A glutamate on a strand, just past a short helical turn, is the landmark of this site on the non-heme iron oxygenase ferredoxin subunit from a Gemmatimonadota bacterium. The binder is a 121-residue nanobody. All structures and binding changes here are computed predictions, not observations.

Target: MRLWRSSEVSRSRAAGSQSSRVRVASADEIPPDTLRAVATDVGPVVLVNLDGDIYALEDRCSHQDYPLSAGEVEDGEVECAFHGARFDVCTGRATQLPAVVPVRTFPVEVQGGEVFIRLD

Starting nanobody: QVQLVESGGGLVQAGGSLRLSCAASGFNVEILKMAWYRQAPGKEREWVAAINLILDKTRYADSVKGRFTISRDNAKNTVYLQMNSLKPEDTAVYYCNVLVLLPSFSTEDYWGQGTQVTVSA

Folding the sequences together gives this model.
Amino acid sequence: MRLWRSSEVSRSRAAGSQSSRVRVASADEIPPDTLRAVATDVGPVVLVNLDGDIYALEDRCSHQDYPLSAGEVEDGEVECAFHGARFDVCTGRATQLPAVVPVRTFPVEVQGGEVFIRLD
Amino acid sequence: QVQLVESGGGLVQAGGSLRLSCAASGFNVEILKMAWYRQAPGKEREWVAAINLILDKTRYADSVKGRFTISRDNAKNTVYLQMNSLKPEDTAVYYCNVLVLLPSFSTEDYWGQGTQVTVSA
């Protein structure tokens, strides 16, 4: 069993990140303060552009399964269109009733104008 | 069959106005949002304006705020883009985009074929 140096740990983490990420959109397809749903192997994911930074959440309100992509972004939160639930875009935490359960978030990387997310 | 038909484009002098329409037909599912995008020759397609039909919220790109207004006519399943104080920089093909709610509770978008707007100096 060989020990690895710090650089090997860094390479290993980078390789793990690269092996699990999926390209889902061009960044140009998600204007600032908008949402865009994308299909993935784990179900629909909504991409949110908050002030030029892209975030990814499961595209399902935890209250009643309606897609978050039907809503809007306001003040760093996604508002569900159907019952007024809100979630923090960065963390997925429920921030306004009737939602109480967070939604799943996915790590995002933008490289060369392309949006990648990790589904694992 | 689902169709999106844009109309109202044309040639207009700078400072003039045009009103674009996007008529949606054949949709048997709920329409959630409608938006306008544009693409000038040699440039990337850019978002212009959007309306959320459930929340009644409108949004505009900074380049068109105060000059363009998106609105809807629920009776005709149609949205409009009123474009005032037009500039040569507004010259582009304008595309309608519609987001619908599928029975599976996922969303899907549709694009029209586009309508040309040309603003002469």

Numbering runs sequentially along each chain, with no antibody scheme. The landmark is target Glu72, which faces binder Lys33, Asn52 and Arg59. Every substitution is made in the binder, on the best design so far, called the baseline.

Asp109→Ala changes a CDR3 residue that only grazes target Arg36. Against the baseline, predicted binding is equivalent, and aspartate stays. Alanine makes no steady contact, so there was probably little to lose here.

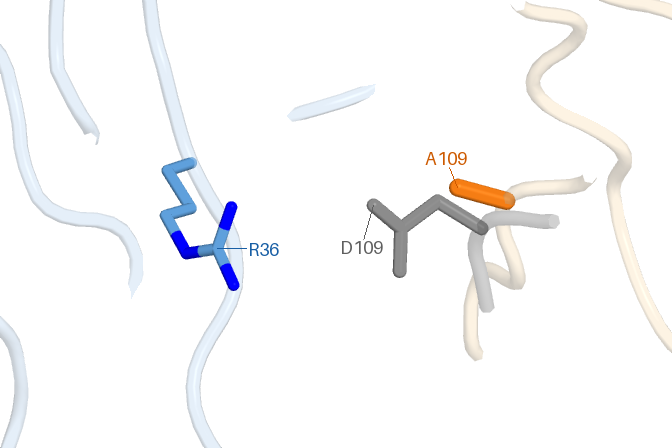
Asp109→Ala near target Arg36, with the old side chain gray, the new one orange and target residues blue. Each close-up shows one of several predicted models, with close polar atoms joined by dashes; only those that persist from model to model count as bonds in the text.

Consider Lys33→Arg in CDR1. The lysine hydrogen-bonds to the target backbone at Ser69 and Gly71, rests on Ala70 and forms a salt bridge with Glu72. The substitution is predicted to help binding and enters the baseline. Arginine keeps the polar contacts but not the Ala70 packing, while binder Tyr37 and Trp47 gain contact with target Pro31 and Thr34, respectively. Its broad guanidinium group may reach backbone and carboxylate together more easily.

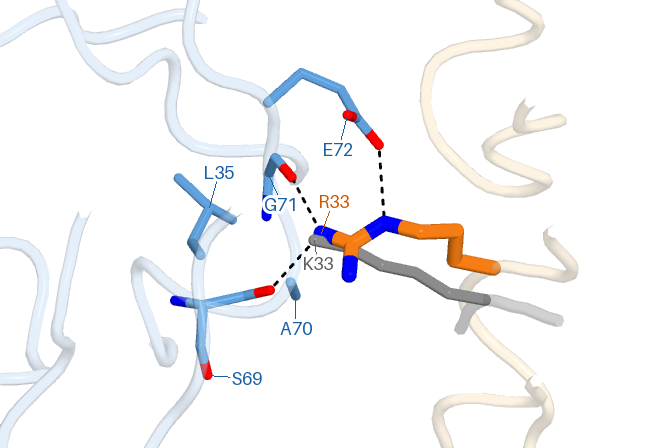
Lys33→Arg with target Leu35 and Ser69 through Glu72.

Val100→Thr and Ser106→Thr come together, at CDR3 positions with no steady target contact. The short version: the model expects better binding, and both are carried forward. Thr100 still has no steady partner, Thr106 meets target Pro44, and binder Thr107 now touches target Ala70. The loop may sit better, but neither substitution can be credited alone.

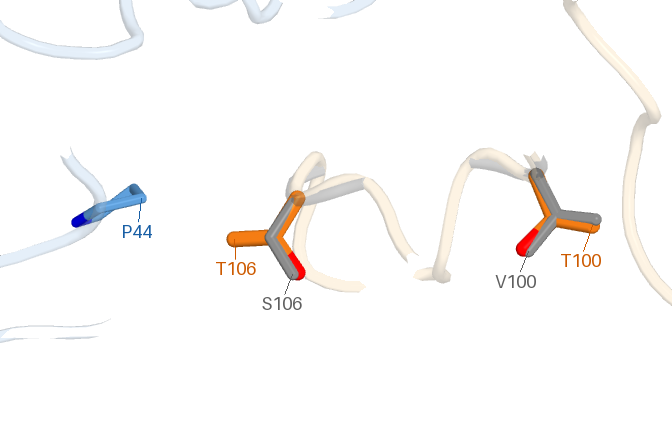
Val100→Thr and Ser106→Thr with target Pro44.

Thr107→Ile alters a CDR3 residue that lies against target Pro67, Ser69 and Ala70 and hydrogen-bonds to Ser69. Compared with the baseline, predicted binding is far weaker. Isoleucine touches the same residues but cannot form the hydrogen bond, which suggests that this spot needs the hydroxyl more than extra hydrophobic bulk.

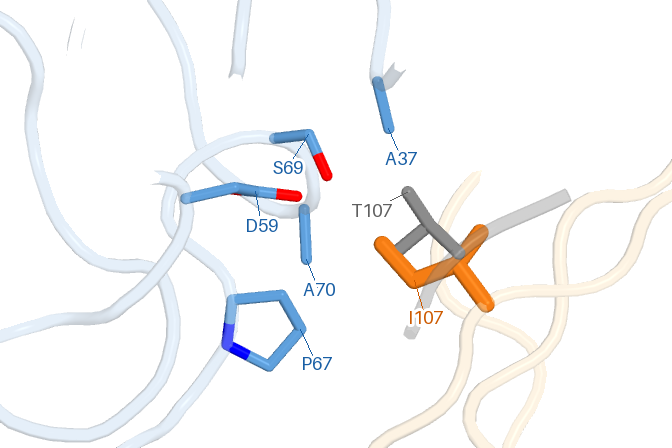
Thr107→Ile with target Ala37, Asp59, Pro67, Ser69 and Ala70.

Take Asn52→Phe in CDR2, where the asparagine hydrogen-bonds to target Glu72 and the Ala70 backbone. It is predicted to hurt binding badly. The ring lies on target Gly71 and Glu72 without those bonds, and binder Arg33 loses its own backbone bonds and salt bridge. The bulky side chain seems to disrupt the surrounding polar network.

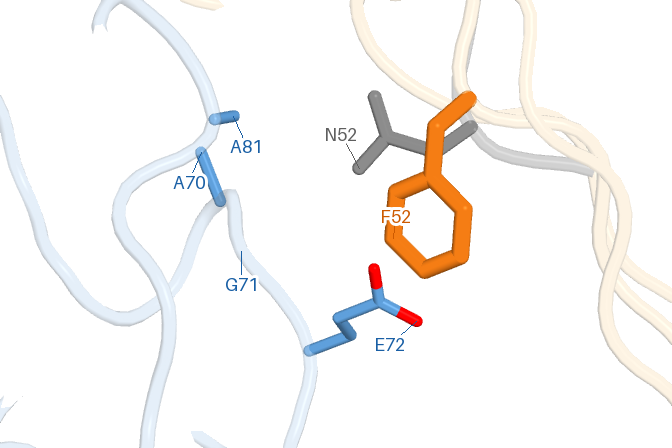
Asn52→Phe with target Ala70, Gly71, Glu72 and Ala81.

Arg33→Lys restores the original residue where arginine holds target Glu72 and the Ser69 and Gly71 backbone. In short, expect worse binding. Lysine makes the same polar contacts and regains Ala70, but binder Tyr37 leaves target Pro31, and Trp47 trades target Asp33 and Thr34 for Pro31. Arginine's advantage may lie partly in how it seats the framework.

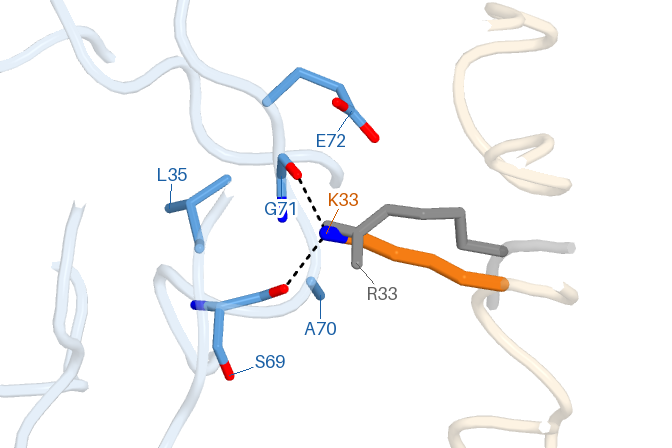
Arg33→Lys with target Leu35 and Ser69 through Glu72.

Leu55→Tyr replaces a CDR2 leucine nestled against target Glu72, Glu79 and Ala81. Relative to the baseline, computed binding is much weaker. The model cannot place this design with confidence, so its contacts are unknown. Tyrosine may simply be too long for the space.

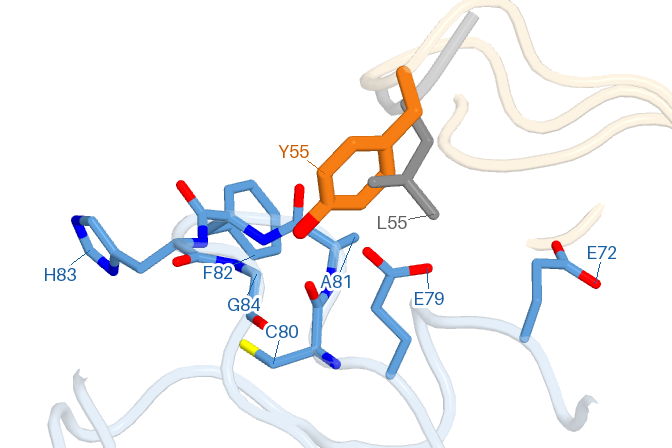
Leu55→Tyr laid onto the earlier design's pose, with target Glu72 and Glu79 through Gly84.

Now Phe105→Gly, which removes a CDR3 ring resting on target Tyr66. It is predicted to leave binding about the same, and the baseline stands. Glycine only brushes target Pro67, while binder Leu101 picks up Tyr66. The ring apparently contributes little, or its neighbor compensates.

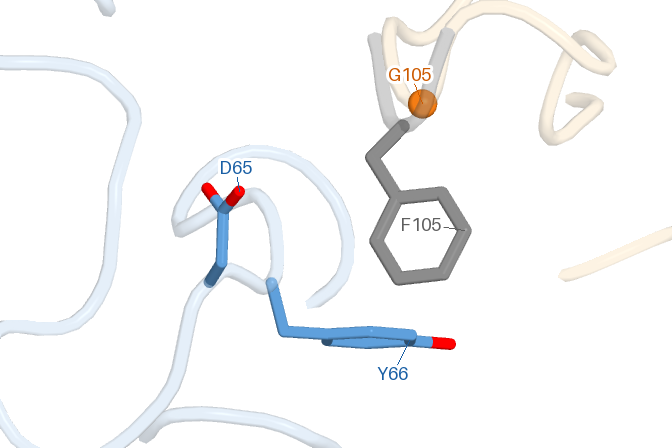
Phe105→Gly with target Asp65 and Tyr66.

Leu99→Asp changes a CDR3 residue in faint contact with target Ser69 and Ala70. The prediction in brief: much worse binding. Aspartate finds no steady partner, and binder Thr106 loses target Pro44. So slight an original contact hardly explains the drop; an unpaired charge beside the interface may be costly, or leucine may support the loop.

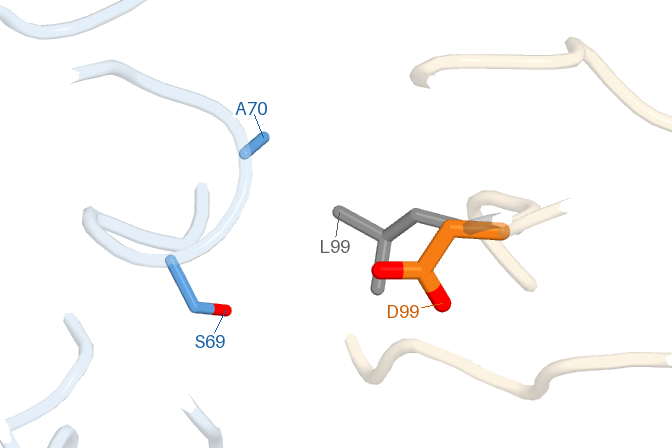
Leu99→Asp with target Ser69 and Ala70.

Asn97→Tyr sits at the base of CDR3, where asparagine has no steady target contact. Against the baseline, predicted binding is weaker. Tyrosine has no steady contact either, and binder Thr107 loses target Ala70. The contacts offer no clear cause, so the effect may be indirect.

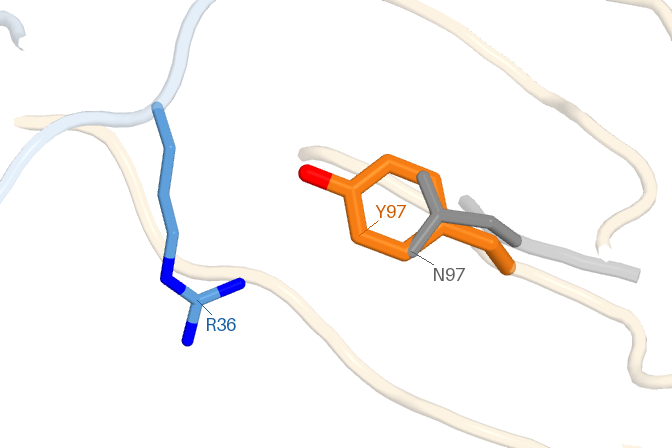
Asn97→Tyr with target Arg36.

Consider Asn52→Lys, again replacing the amide that bonds to target Glu72 and the Ala70 backbone. It is predicted to hurt binding severely, and no reliable pose emerges. Although a positive charge might seem to suit Glu72, binder Arg33 and Arg59 already pair with it. As with phenylalanine, a larger side chain probably cannot fit where the compact amide does.

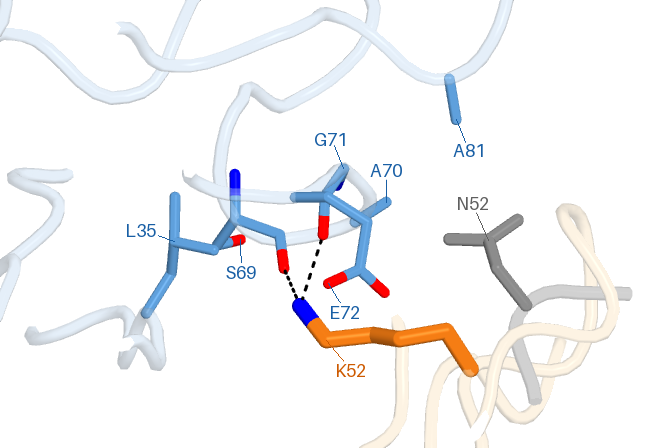
Asn52→Lys with target Leu35, Ser69 through Glu72, and Ala81.

Phe105→Asp puts a charge in place of the ring on target Tyr66. The short version: no real change is expected, and phenylalanine stays. Aspartate only skims target Pro67. Tolerance of both glycine and an acid suggests a peripheral position.

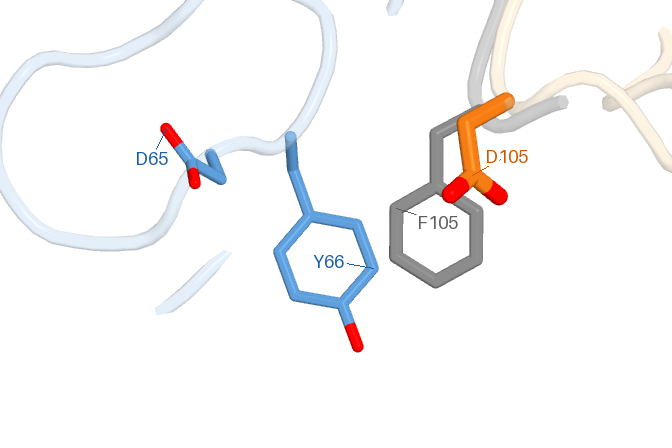
Phe105→Asp with target Asp65 and Tyr66.

Asp109→Glu lengthens a side chain that, in this baseline, forms a salt bridge with target Arg36. By comparison, predicted binding is weaker. The bridge survives, but binder Tyr37 loses target Pro31, and Trp47 moves from target Asp33 and Thr34 to Pro31. Since alanine was tolerated earlier, the extra length may be nudging the framework, and the bridge itself may matter little.

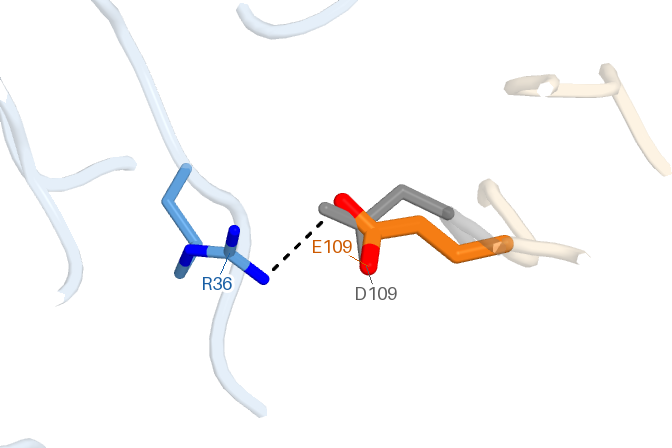
Asp109→Glu with target Arg36.

Take Leu32→Val, at a CDR1 residue resting on target Ala70. It is predicted to help binding and joins the baseline. Valine keeps that contact, while binder Phe105 gains target Asp65 and Thr106 loses target Pro44. These shifts do not clearly explain the gain, though a shorter side chain may sit more comfortably against the helical turn.

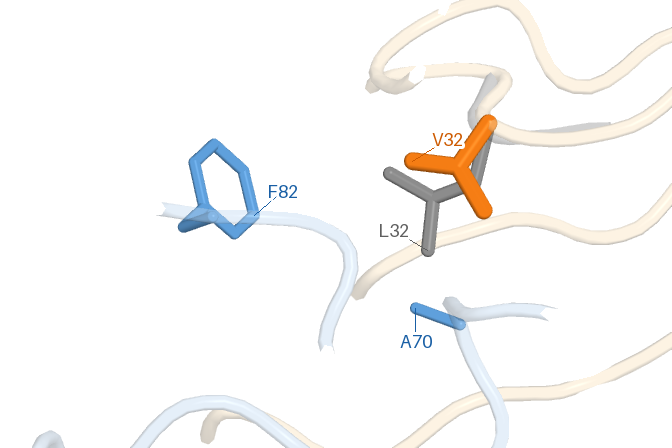
Leu32→Val with target Ala70 and Phe82.

Phe105→Met replaces the ring, which now lies against target Asp65. In short, the model expects no change, and the baseline holds. Methionine settles on target Tyr66 and Pro67 without evident benefit, again suggesting that this position asks little of its side chain.

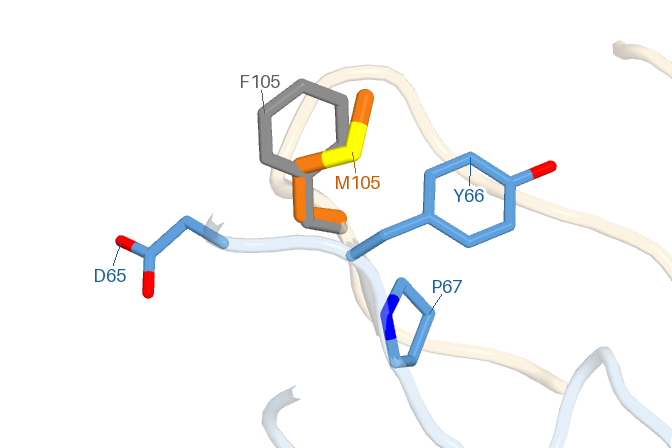
Phe105→Met with target Asp65, Tyr66 and Pro67.

Arg33→Gln and Phe105→Gln are made together. The arginine engages target Glu72 and the Ser69 and Gly71 backbone, and the phenylalanine touches target Asp65. Against the baseline, predicted binding is far weaker. Gln33 keeps the backbone bonds but has no salt bridge, and Gln105 grazes target Ala37 and Ala39. The pose shifts, bringing binder Tyr37 to target Glu29 and Arg36. Given the tolerance at 105, the lost charge at 33 is the likelier cause, though this design does not isolate it.

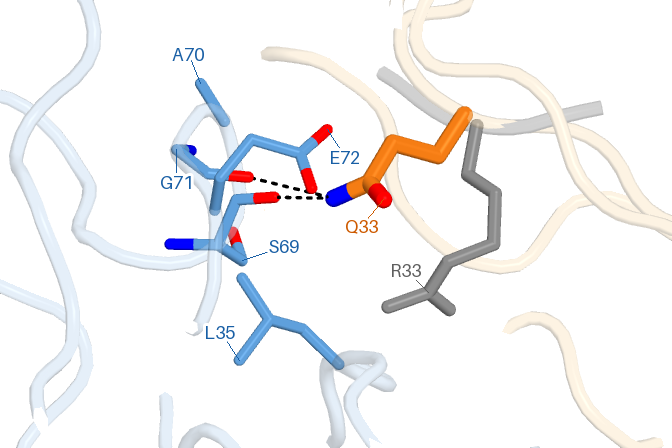
Arg33→Gln, with the old binder laid onto the new pose, beside target Leu35 and Ser69 through Glu72.

Consider Ile54→Leu with Arg59→Asp, both in CDR2. The isoleucine rests on target Ala81, while the arginine bonds to the target backbone at Asp33 and Val73 and pairs with Glu72. Together they are predicted to hurt binding greatly. Leu54 still touches Ala81, but Asp59 makes no steady contact. Reversing a charge beside an acidic strand is the more plausible cause, although the effects cannot be separated.

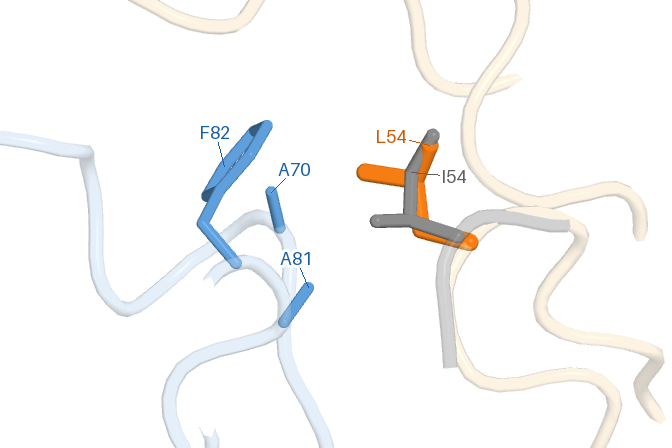
Ile54→Leu with target Ala70, Ala81 and Phe82.

The best design overall carries Leu32→Val, Lys33→Arg, Val100→Thr and Ser106→Thr. It is predicted to bind far better than the starting nanobody, with a confidently modelled interface.

Final nanobody: QVQLVESGGGLVQAGGSLRLSCAASGFNVEIVRMAWYRQAPGKEREWVAAINLILDKTRYADSVKGRFTISRDNAKNTVYLQMNSLKPEDTAVYYCNVLTLLPSFTTEDYWGQGTQVTVSA

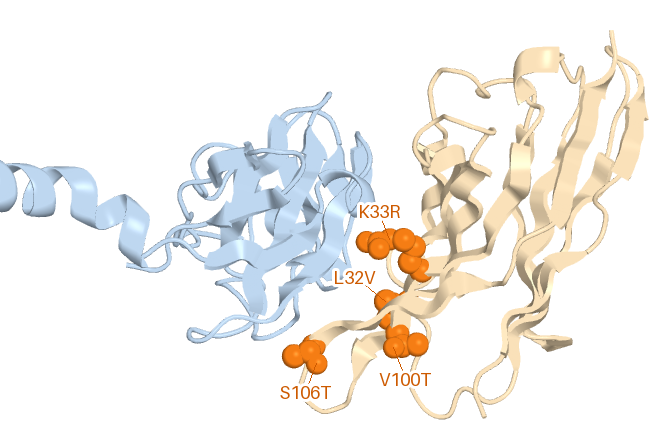
The final complex, with the target pale blue, the binder pale orange and side chains that differ from the start as orange spheres.

For this target, the predictions favor a closely fitted polar network around Ser69 through Glu72. On the binder, that means arginine at 33 to reach both backbone and Glu72, a compact asparagine at 52, and a hydroxyl at 107 for Ser69. Arginine at 59 probably belongs to the same core. Binder Lys57 pairs with target Glu74 and Glu79, but its contribution is untested.

Around that core, the predictions favor modest hydrophobic side chains: valine at binder position 32 against target Ala70, leucine at 55 by target Glu79 and Ala81, and leucine at 99. The threonines at 100 and 106 are supported only as a pair. Framework Tyr37 and Trp47 cover target Pro31, Asp33 and Thr34, contacts that often shift in the weaker designs. Binder position 105 is the most forgiving of those tried.

The models argue against larger residues at binder positions 52, 55 and 97, isoleucine at 107, aspartate at 99, glutamate at 109 and, less certainly, giving up the positive charge at 33 or 59.